Interviewer: The target is phosphoenolpyruvate-dependent sugar phosphotransferase system EIIA 2 from Trichococcus, and the binder is a nanobody.

Target sequence: MLRRTRDLNKLQAAIDNSENSCRSGAIQLFNPDHFYYINEPMTKEDLLQRMVGNLVNDHYAPDTFLASIMEREKLGQTNLNNMLAIPHPMSLMALESVIPVAVIPEGIDWGDGHSVKFVFLLSITKQDYENTDYFYDLLLELMDQTEKQEQILNNPSFNHFMAVIENLTVVS

Starting design: QLQLVESGGGLVQAGGSMRLSCAASGTLKIREMGWHRQAPGKQRELVAKIRGTKTIYDDSVKGRFTISRDNTKNTVYLQMNSLKVEDTAVYYCAAIALPYDLKQYWGQGTQVTVSS

Here is the predicted structure of the unmutated complex.
Amino acid sequence: MLRRTRDLNKLQAAIDNSENSCRSGAIQLFNPDHFYYINEPMTKEDLLQRMVGNLVNDHYAPDTFLASIMEREKLGQTNLNNMLAIPHPMSLMALESVIPVAVIPEGIDWGDGHSVKFVFLLSITKQDYENTDYFYDLLLELMDQTEKQEQILNNPSFNHFMAVIENLTVVS
Amino acid sequence: QLQLVESGGGLVQAGGSMRLSCAASGTLKIREMGWHRQAPGKQRELVAKIRGTKTIYDDSVKGRFTISRDNTKNTVYLQMNSLKVEDTAVYYCAAIALPYDLKQYWGQGTQVTVSS
């Protein structure tokens, strides 16, 4: 399915979700233009190249962003469990804060015998870093709620993802 | 960064009780703490974890094990009751320290041996 044609037709949904995210700081980090449904075999490297390439093209990240992410991947696993991964660069070098999301129902190899179905790429500016606590709490809550994970996997649209995310209980 | 120091392991007879402790020190903000275990020939697996007031247990230990946290000392505890031989494992303290370094931190592990 071509992402660009969906993005044009879904602009109003993105605007509506942006307004709703005033209720949670974490929700402001998600963007329909950086939401990926992956239903084909793909390597970790190919996925990261695709997600970061779009960030660079949209001026959210510098040209050196992918190299920094791949350097970090060499230092060790960025999966949190066998469901979620949080690839990130070596330093806070993003130009605009956004969290690209990939949903991969068939799973993607993340190394060392681990496979994940959700990838949250941490593209956070230094200025926004201290205000991302709710995103991390949201991420940990999603990791614990198997039913919510399955809801997203079975209907992986951006609007449905946001609806599920908005209904998670944030625990401090 | 973050250091996890475990204590409390050892040998116990089946049906007995044991309490593990893990103290965290360092400058990172800790979001979640917990216990994992690795039995001989098996992969490391979650036993219990705590995030704020929420606790999660593996089904095999529900009703027998209790995780708790002392927020003033950055310390997590695992009270293990009604121990079984299959609970024999190396028990590892684990923590997730957010937001920048998003990997799970591990202690060195402590042996728990349950004899019949």

Numbering each chain sequentially, rather than by an antibody scheme, how does the nanobody sit?

Designer: The structures and effects on binding are all computed, not measured. The binder's three loops meet a helical stretch of the target. In CDR1, Lys29 and Arg31 form salt bridges with target Asp133, and Arg31 also reaches Asp137. In CDR2, Lys49, Arg51 and Lys54 pair with the acidic patch of target Glu141 and Asp144. CDR3 lies against target Tyr129, Tyr136, Leu140 and nearby loops.

Interviewer: What does P99G do in CDR3?

Designer: It is predicted to stabilize the complex, giving the best design so far. Binder Pro99 rests against target Tyr129 and Tyr136, with a backbone hydrogen bond to Tyr136; the glycine backbone bonds to Tyr129 instead. Binder Tyr100 gains contact with target Pro89, and binder Asp101 touches and hydrogen-bonds to target His88, though binder Leu102 leaves target Ile86. Glycine's flexibility probably lets the loop resettle.

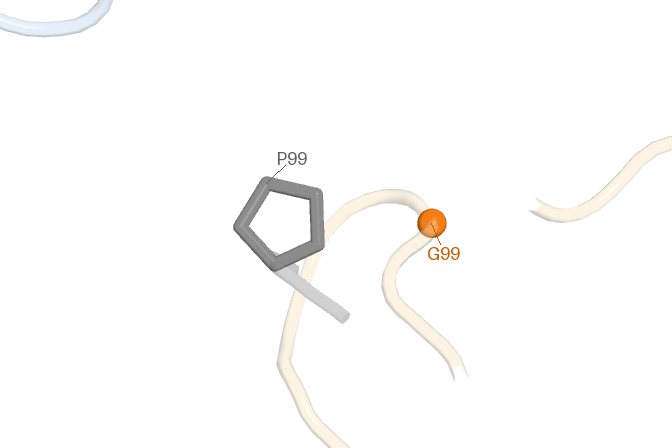
P99G, with the old binder laid onto the new pose, the old side chain gray and the new orange; target residues, blue in close-ups, are too distant to appear here. Dashes in these pictures mark polar contacts in a single prediction; a bond that most other predictions lack is treated as absent in the text.

Interviewer: With Gly99 in place, what about Y100N?

Designer: It ranks about the same and is not kept. Binder Tyr100 lies along target His88 through Ser91, hydrogen-bonding to the backbone of Pro89 and Ser91. Asparagine only grazes target Tyr129. A new salt bridge from binder Lys54 to target Asp144 may compensate, but the contacts don't really explain why losing so much costs so little.

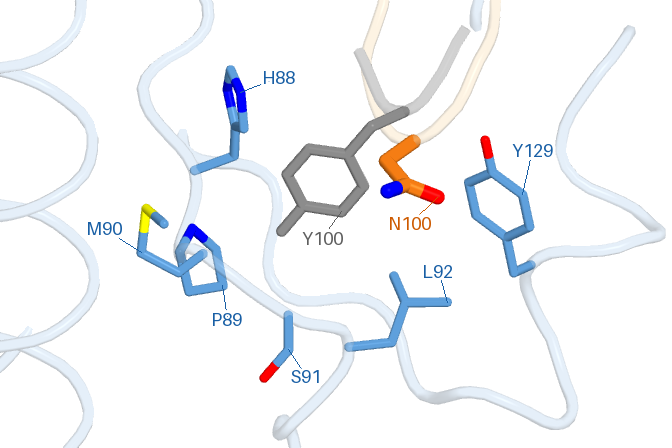
Y100N beside target His88 through Leu92 and Tyr129.

Interviewer: And Q104E, farther along CDR3?

Designer: The ranking hardly moves, so glutamine stays. Binder Gln104 just brushes target Leu80, and glutamate makes no lasting contact. The position seems too peripheral for the added charge to matter.

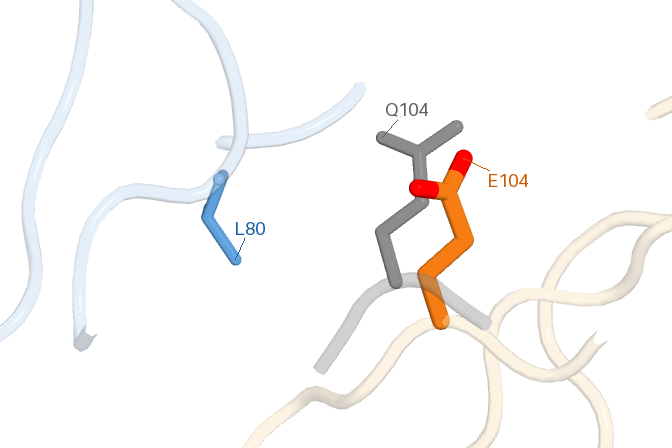
Q104E with target Leu80.

Interviewer: How does K49L fare in CDR2?

Designer: It is predicted to destabilize the complex greatly and is dropped. Binder Lys49 forms a salt bridge with target Asp144, which leucine cannot do. Losing that pairing is a plausible cause, but this design has no reliably predicted pose, so its contacts are uncertain.

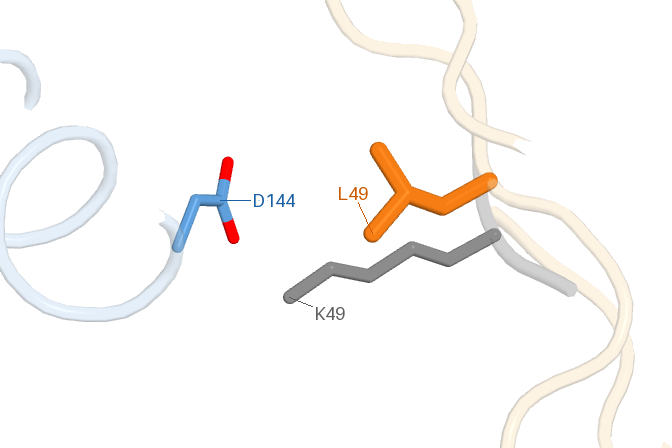
K49L with target Asp144.

Interviewer: What happens with Y100W?

Designer: It ranks about level with the best design so far, which keeps its tyrosine. Tryptophan still covers target His88, Pro89 and Ser91, extends to Leu92 and Tyr129, and hydrogen-bonds to the backbone of Pro89 and Met90. Either ring appears to fit this target loop, yet neither outranks the small asparagine.

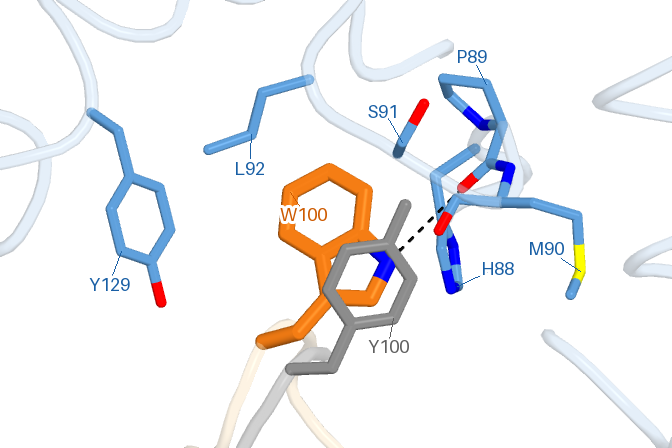
Y100W beside target His88 through Leu92 and Tyr129.

Interviewer: What about L102M?

Designer: Predicted stability is essentially unchanged, and leucine remains. Binder Leu102 sits against target Leu80, Tyr136 and Leu140. Methionine trades Leu140 for target Ile86, while binder Lys54 adds a salt bridge to target Asp144. It looks like an even exchange between nonpolar side chains on a hydrophobic patch.

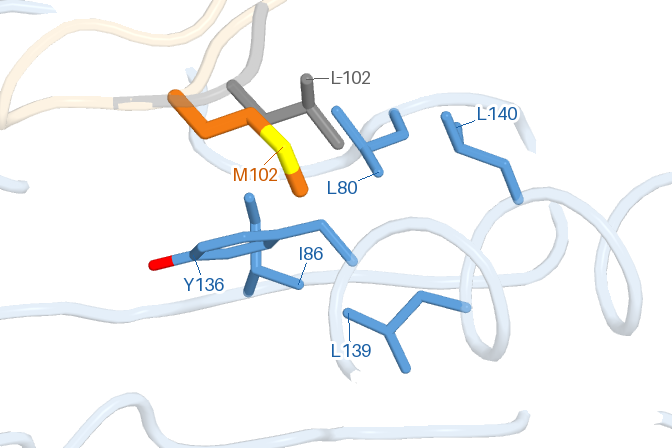
L102M among target Leu80, Ile86, Tyr136, Leu139 and Leu140.

Interviewer: And D101E, next door?

Designer: That ranks better and is carried forward. Both acids form a salt bridge with target Arg72, and both touch and hydrogen-bond to target His88. Glutamate's extra methylene may let it reach these partners with less strain, but the contacts alone don't explain the gain.

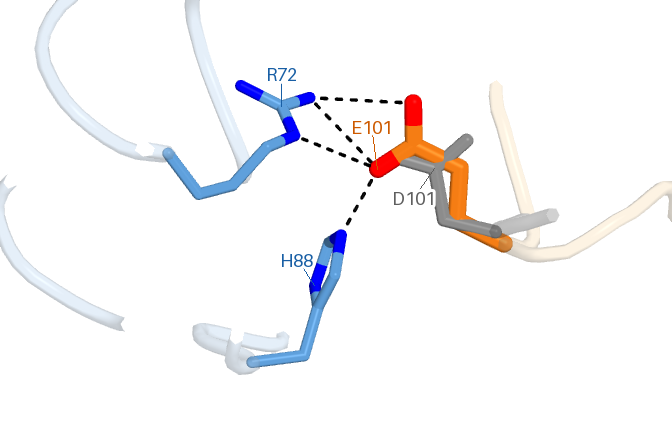
D101E with target Arg72 and His88.

Interviewer: In CDR1, what does E32I do?

Designer: It ranks far worse, so glutamate is retained. Binder Glu32 lies near target Asp144, and removing a like charge would ordinarily seem helpful. But isoleucine only skims target Leu140 and Met143. Binder Arg31 stops packing against target Asp133 and binder Ile96 loses target Leu140, although binder Arg51 gains packing with target Glu141. Glu32 may help position the binder's own side chains, perhaps through its positively charged neighbours.

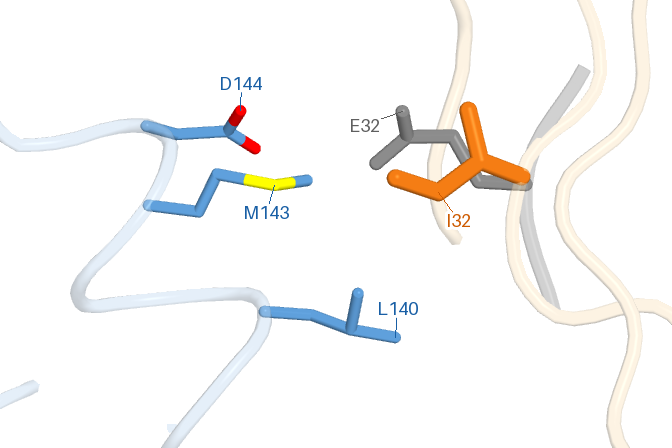
E32I near target Leu140, Met143 and Asp144.

Interviewer: How about R31H?

Designer: This edit is predicted to stabilize the complex and joins the best design so far. Binder Arg31 forms salt bridges with target Asp133 and Asp137 and leans on Asp133 and Leu140. Histidine hydrogen-bonds to both aspartates and stays against Asp133, while binder Lys54 gains packing with target Glu141. A compact polar ring may suit this spot better than a long, flexible chain, even without the salt bridges.

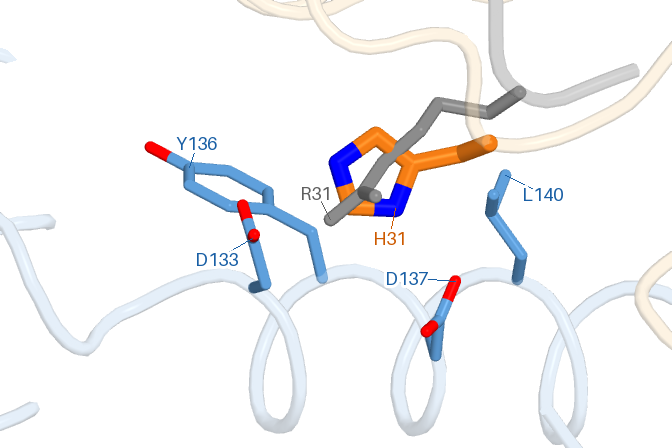
R31H with target Asp133, Tyr136, Asp137 and Leu140.

Interviewer: Back in CDR3, what comes of L98P?

Designer: The design ranks much worse and is set aside. Leucine and proline both contact target Tyr136, so the contacts offer no explanation. Proline restricts the backbone and removes its amide hydrogen, which may work against the shape this loop needs.

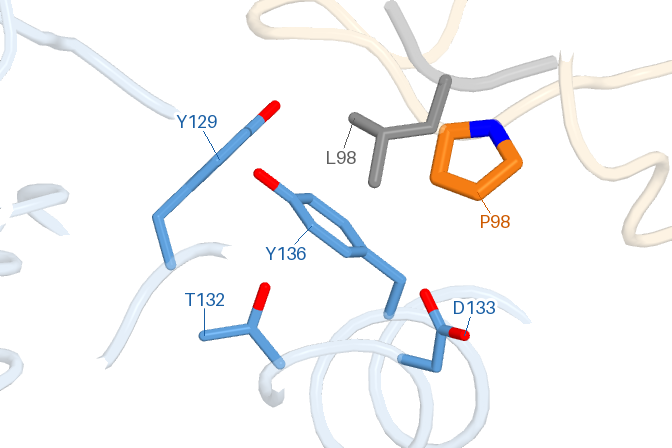
L98P with target Tyr129, Thr132, Asp133 and Tyr136.

Interviewer: And L98S?

Designer: It ranks better and becomes the best design so far. Serine keeps leucine's contact with target Tyr136, and binder His31 now meets that ring too. Binder Tyr100 gains contact with target Leu122 and a backbone hydrogen bond to Tyr136, while giving up target Met90 and its bond to the Ser91 backbone. A small residue free of proline's constraint may give its neighbours room to settle around Tyr136.

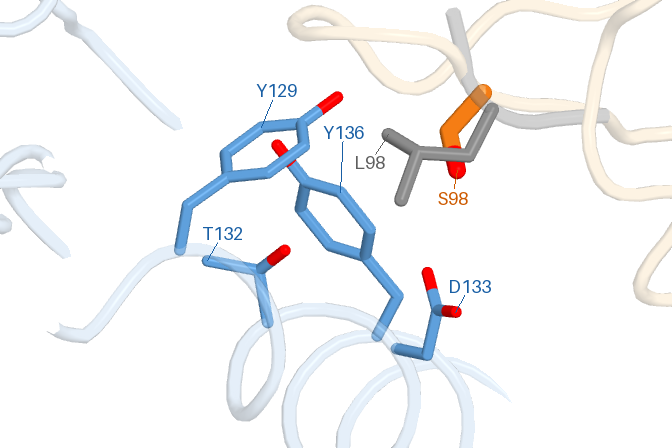
L98S with target Tyr129, Thr132, Asp133 and Tyr136.

Interviewer: Where does L102Y land?

Designer: It is predicted to destabilize the complex sharply, so leucine stays. Tyrosine keeps target Leu80 and Tyr136 and swaps Leu140 for Ile86. Methionine makes that swap at no apparent cost, so the likelier trouble is the rigid, hydroxyl-bearing ring disturbing its surroundings. Binder His31 loses target Leu140, and binder Tyr100 loses target Leu122 and its backbone bond to Tyr136. Tyr100 picks up target Pro89 and Met90, and binder Lys29 pairs with target Asp133, but these gains do not seem to compensate.

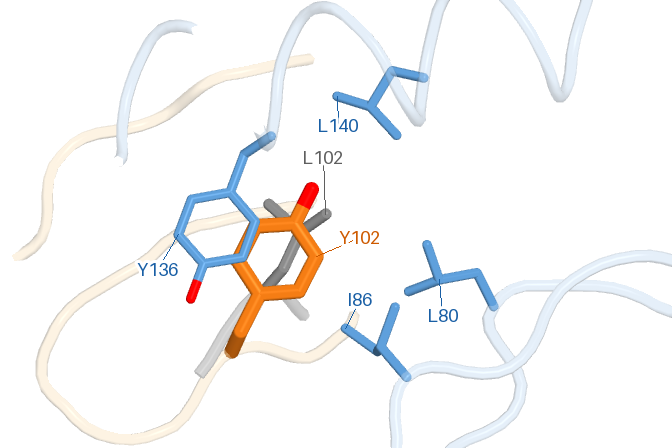
L102Y among target Leu80, Ile86, Tyr136 and Leu140.

Interviewer: What does T53G do in CDR2?

Designer: It leaves the ranking about where it is and is not adopted. Binder Thr53 has only a glancing contact with target Val171, and glycine has no steady one, so there seems little to lose.

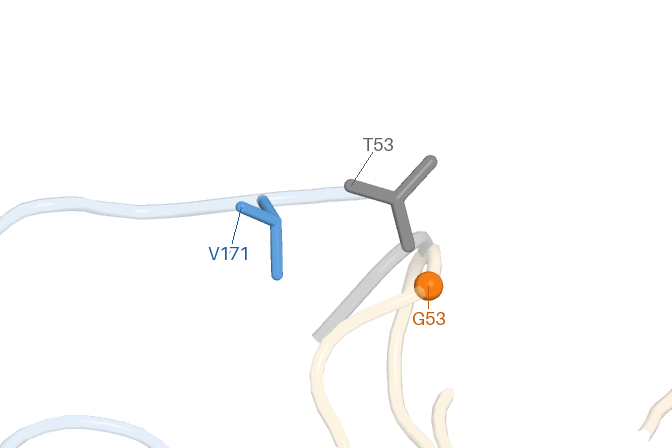
T53G with target Val171.

Interviewer: And T53E at the same position?

Designer: It ranks about the same as threonine, which remains. Glutamate gives up the faint touch on target Val171 and finds no consistent partner, suggesting that this side chain contributes little to the interface.

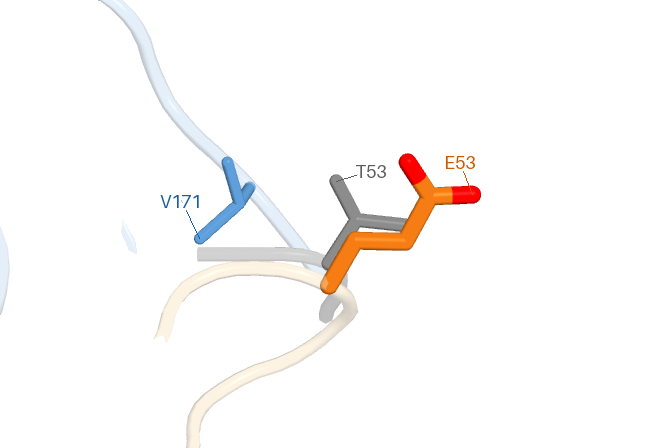
T53E with target Val171.

Interviewer: How does H31Y compare?

Designer: It ranks worse, and histidine is kept. In the best design so far, binder His31 rests against target Asp133, Tyr136 and Leu140 and hydrogen-bonds to Asp137. Tyrosine touches all four but bonds to Asp133 instead. Binder Lys29 gains a salt bridge to target Asp133 and binder Lys54 reaches target Val171, while binder Tyr100 loses a backbone hydrogen bond to target Tyr129. The larger ring may nudge CDR3 out of place, so its extra contacts need not mean a better fit.

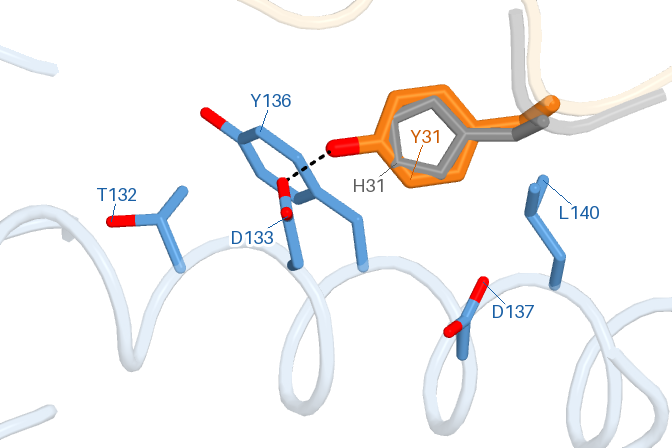
H31Y with target Thr132, Asp133, Tyr136, Asp137 and Leu140.

Interviewer: Which design ranks best overall?

Designer: The one combining P99G, D101E, R31H and L98S. It ranks far better than the start, and its interface is predicted with confidence.

Final design: QLQLVESGGGLVQAGGSMRLSCAASGTLKIHEMGWHRQAPGKQRELVAKIRGTKTIYDDSVKGRFTISRDNTKNTVYLQMNSLKVEDTAVYYCAAIASGYELKQYWGQGTQVTVSS

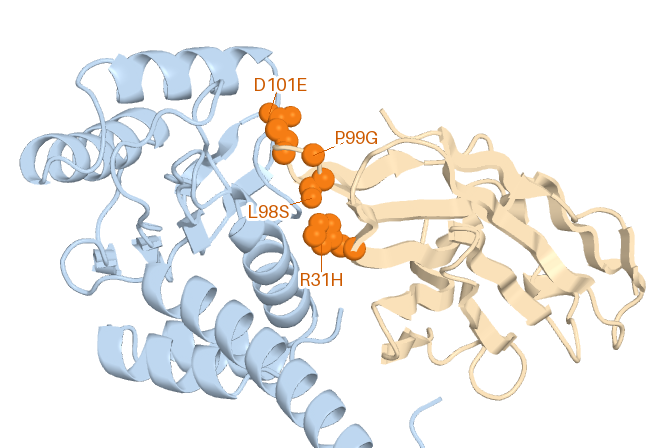
The whole final complex, with the target pale blue, the binder pale orange and the side chains that differ from the start as orange spheres.

Interviewer: So what does this target want from a binder?

Designer: The predictions favor positive charge facing target Glu141 and Asp144, supplied by binder Lys49, Arg51 and Lys54, though only Lys49 is probed by an edit. Facing target Asp133 and Asp137, they prefer a compact hydrogen-bonding histidine at binder position 31 to arginine or tyrosine.

In CDR3, they favor small residues, Ser98 and Gly99, beside target Tyr136 and Tyr129. They also favor binder Glu101 reaching target Arg72 and His88, and leucine or methionine at binder position 102 against target Leu80 and Tyr136. Binder Tyr100 makes many contacts, yet asparagine and tryptophan rank alike in an earlier design, and binder positions 53 and 104 tolerate the edits tried.

The predictions argue against proline at binder position 98 or 99, tyrosine at 102, and hydrophobic replacements such as leucine for Lys49 or isoleucine for Glu32, even though that glutamate sits near a like charge on the target.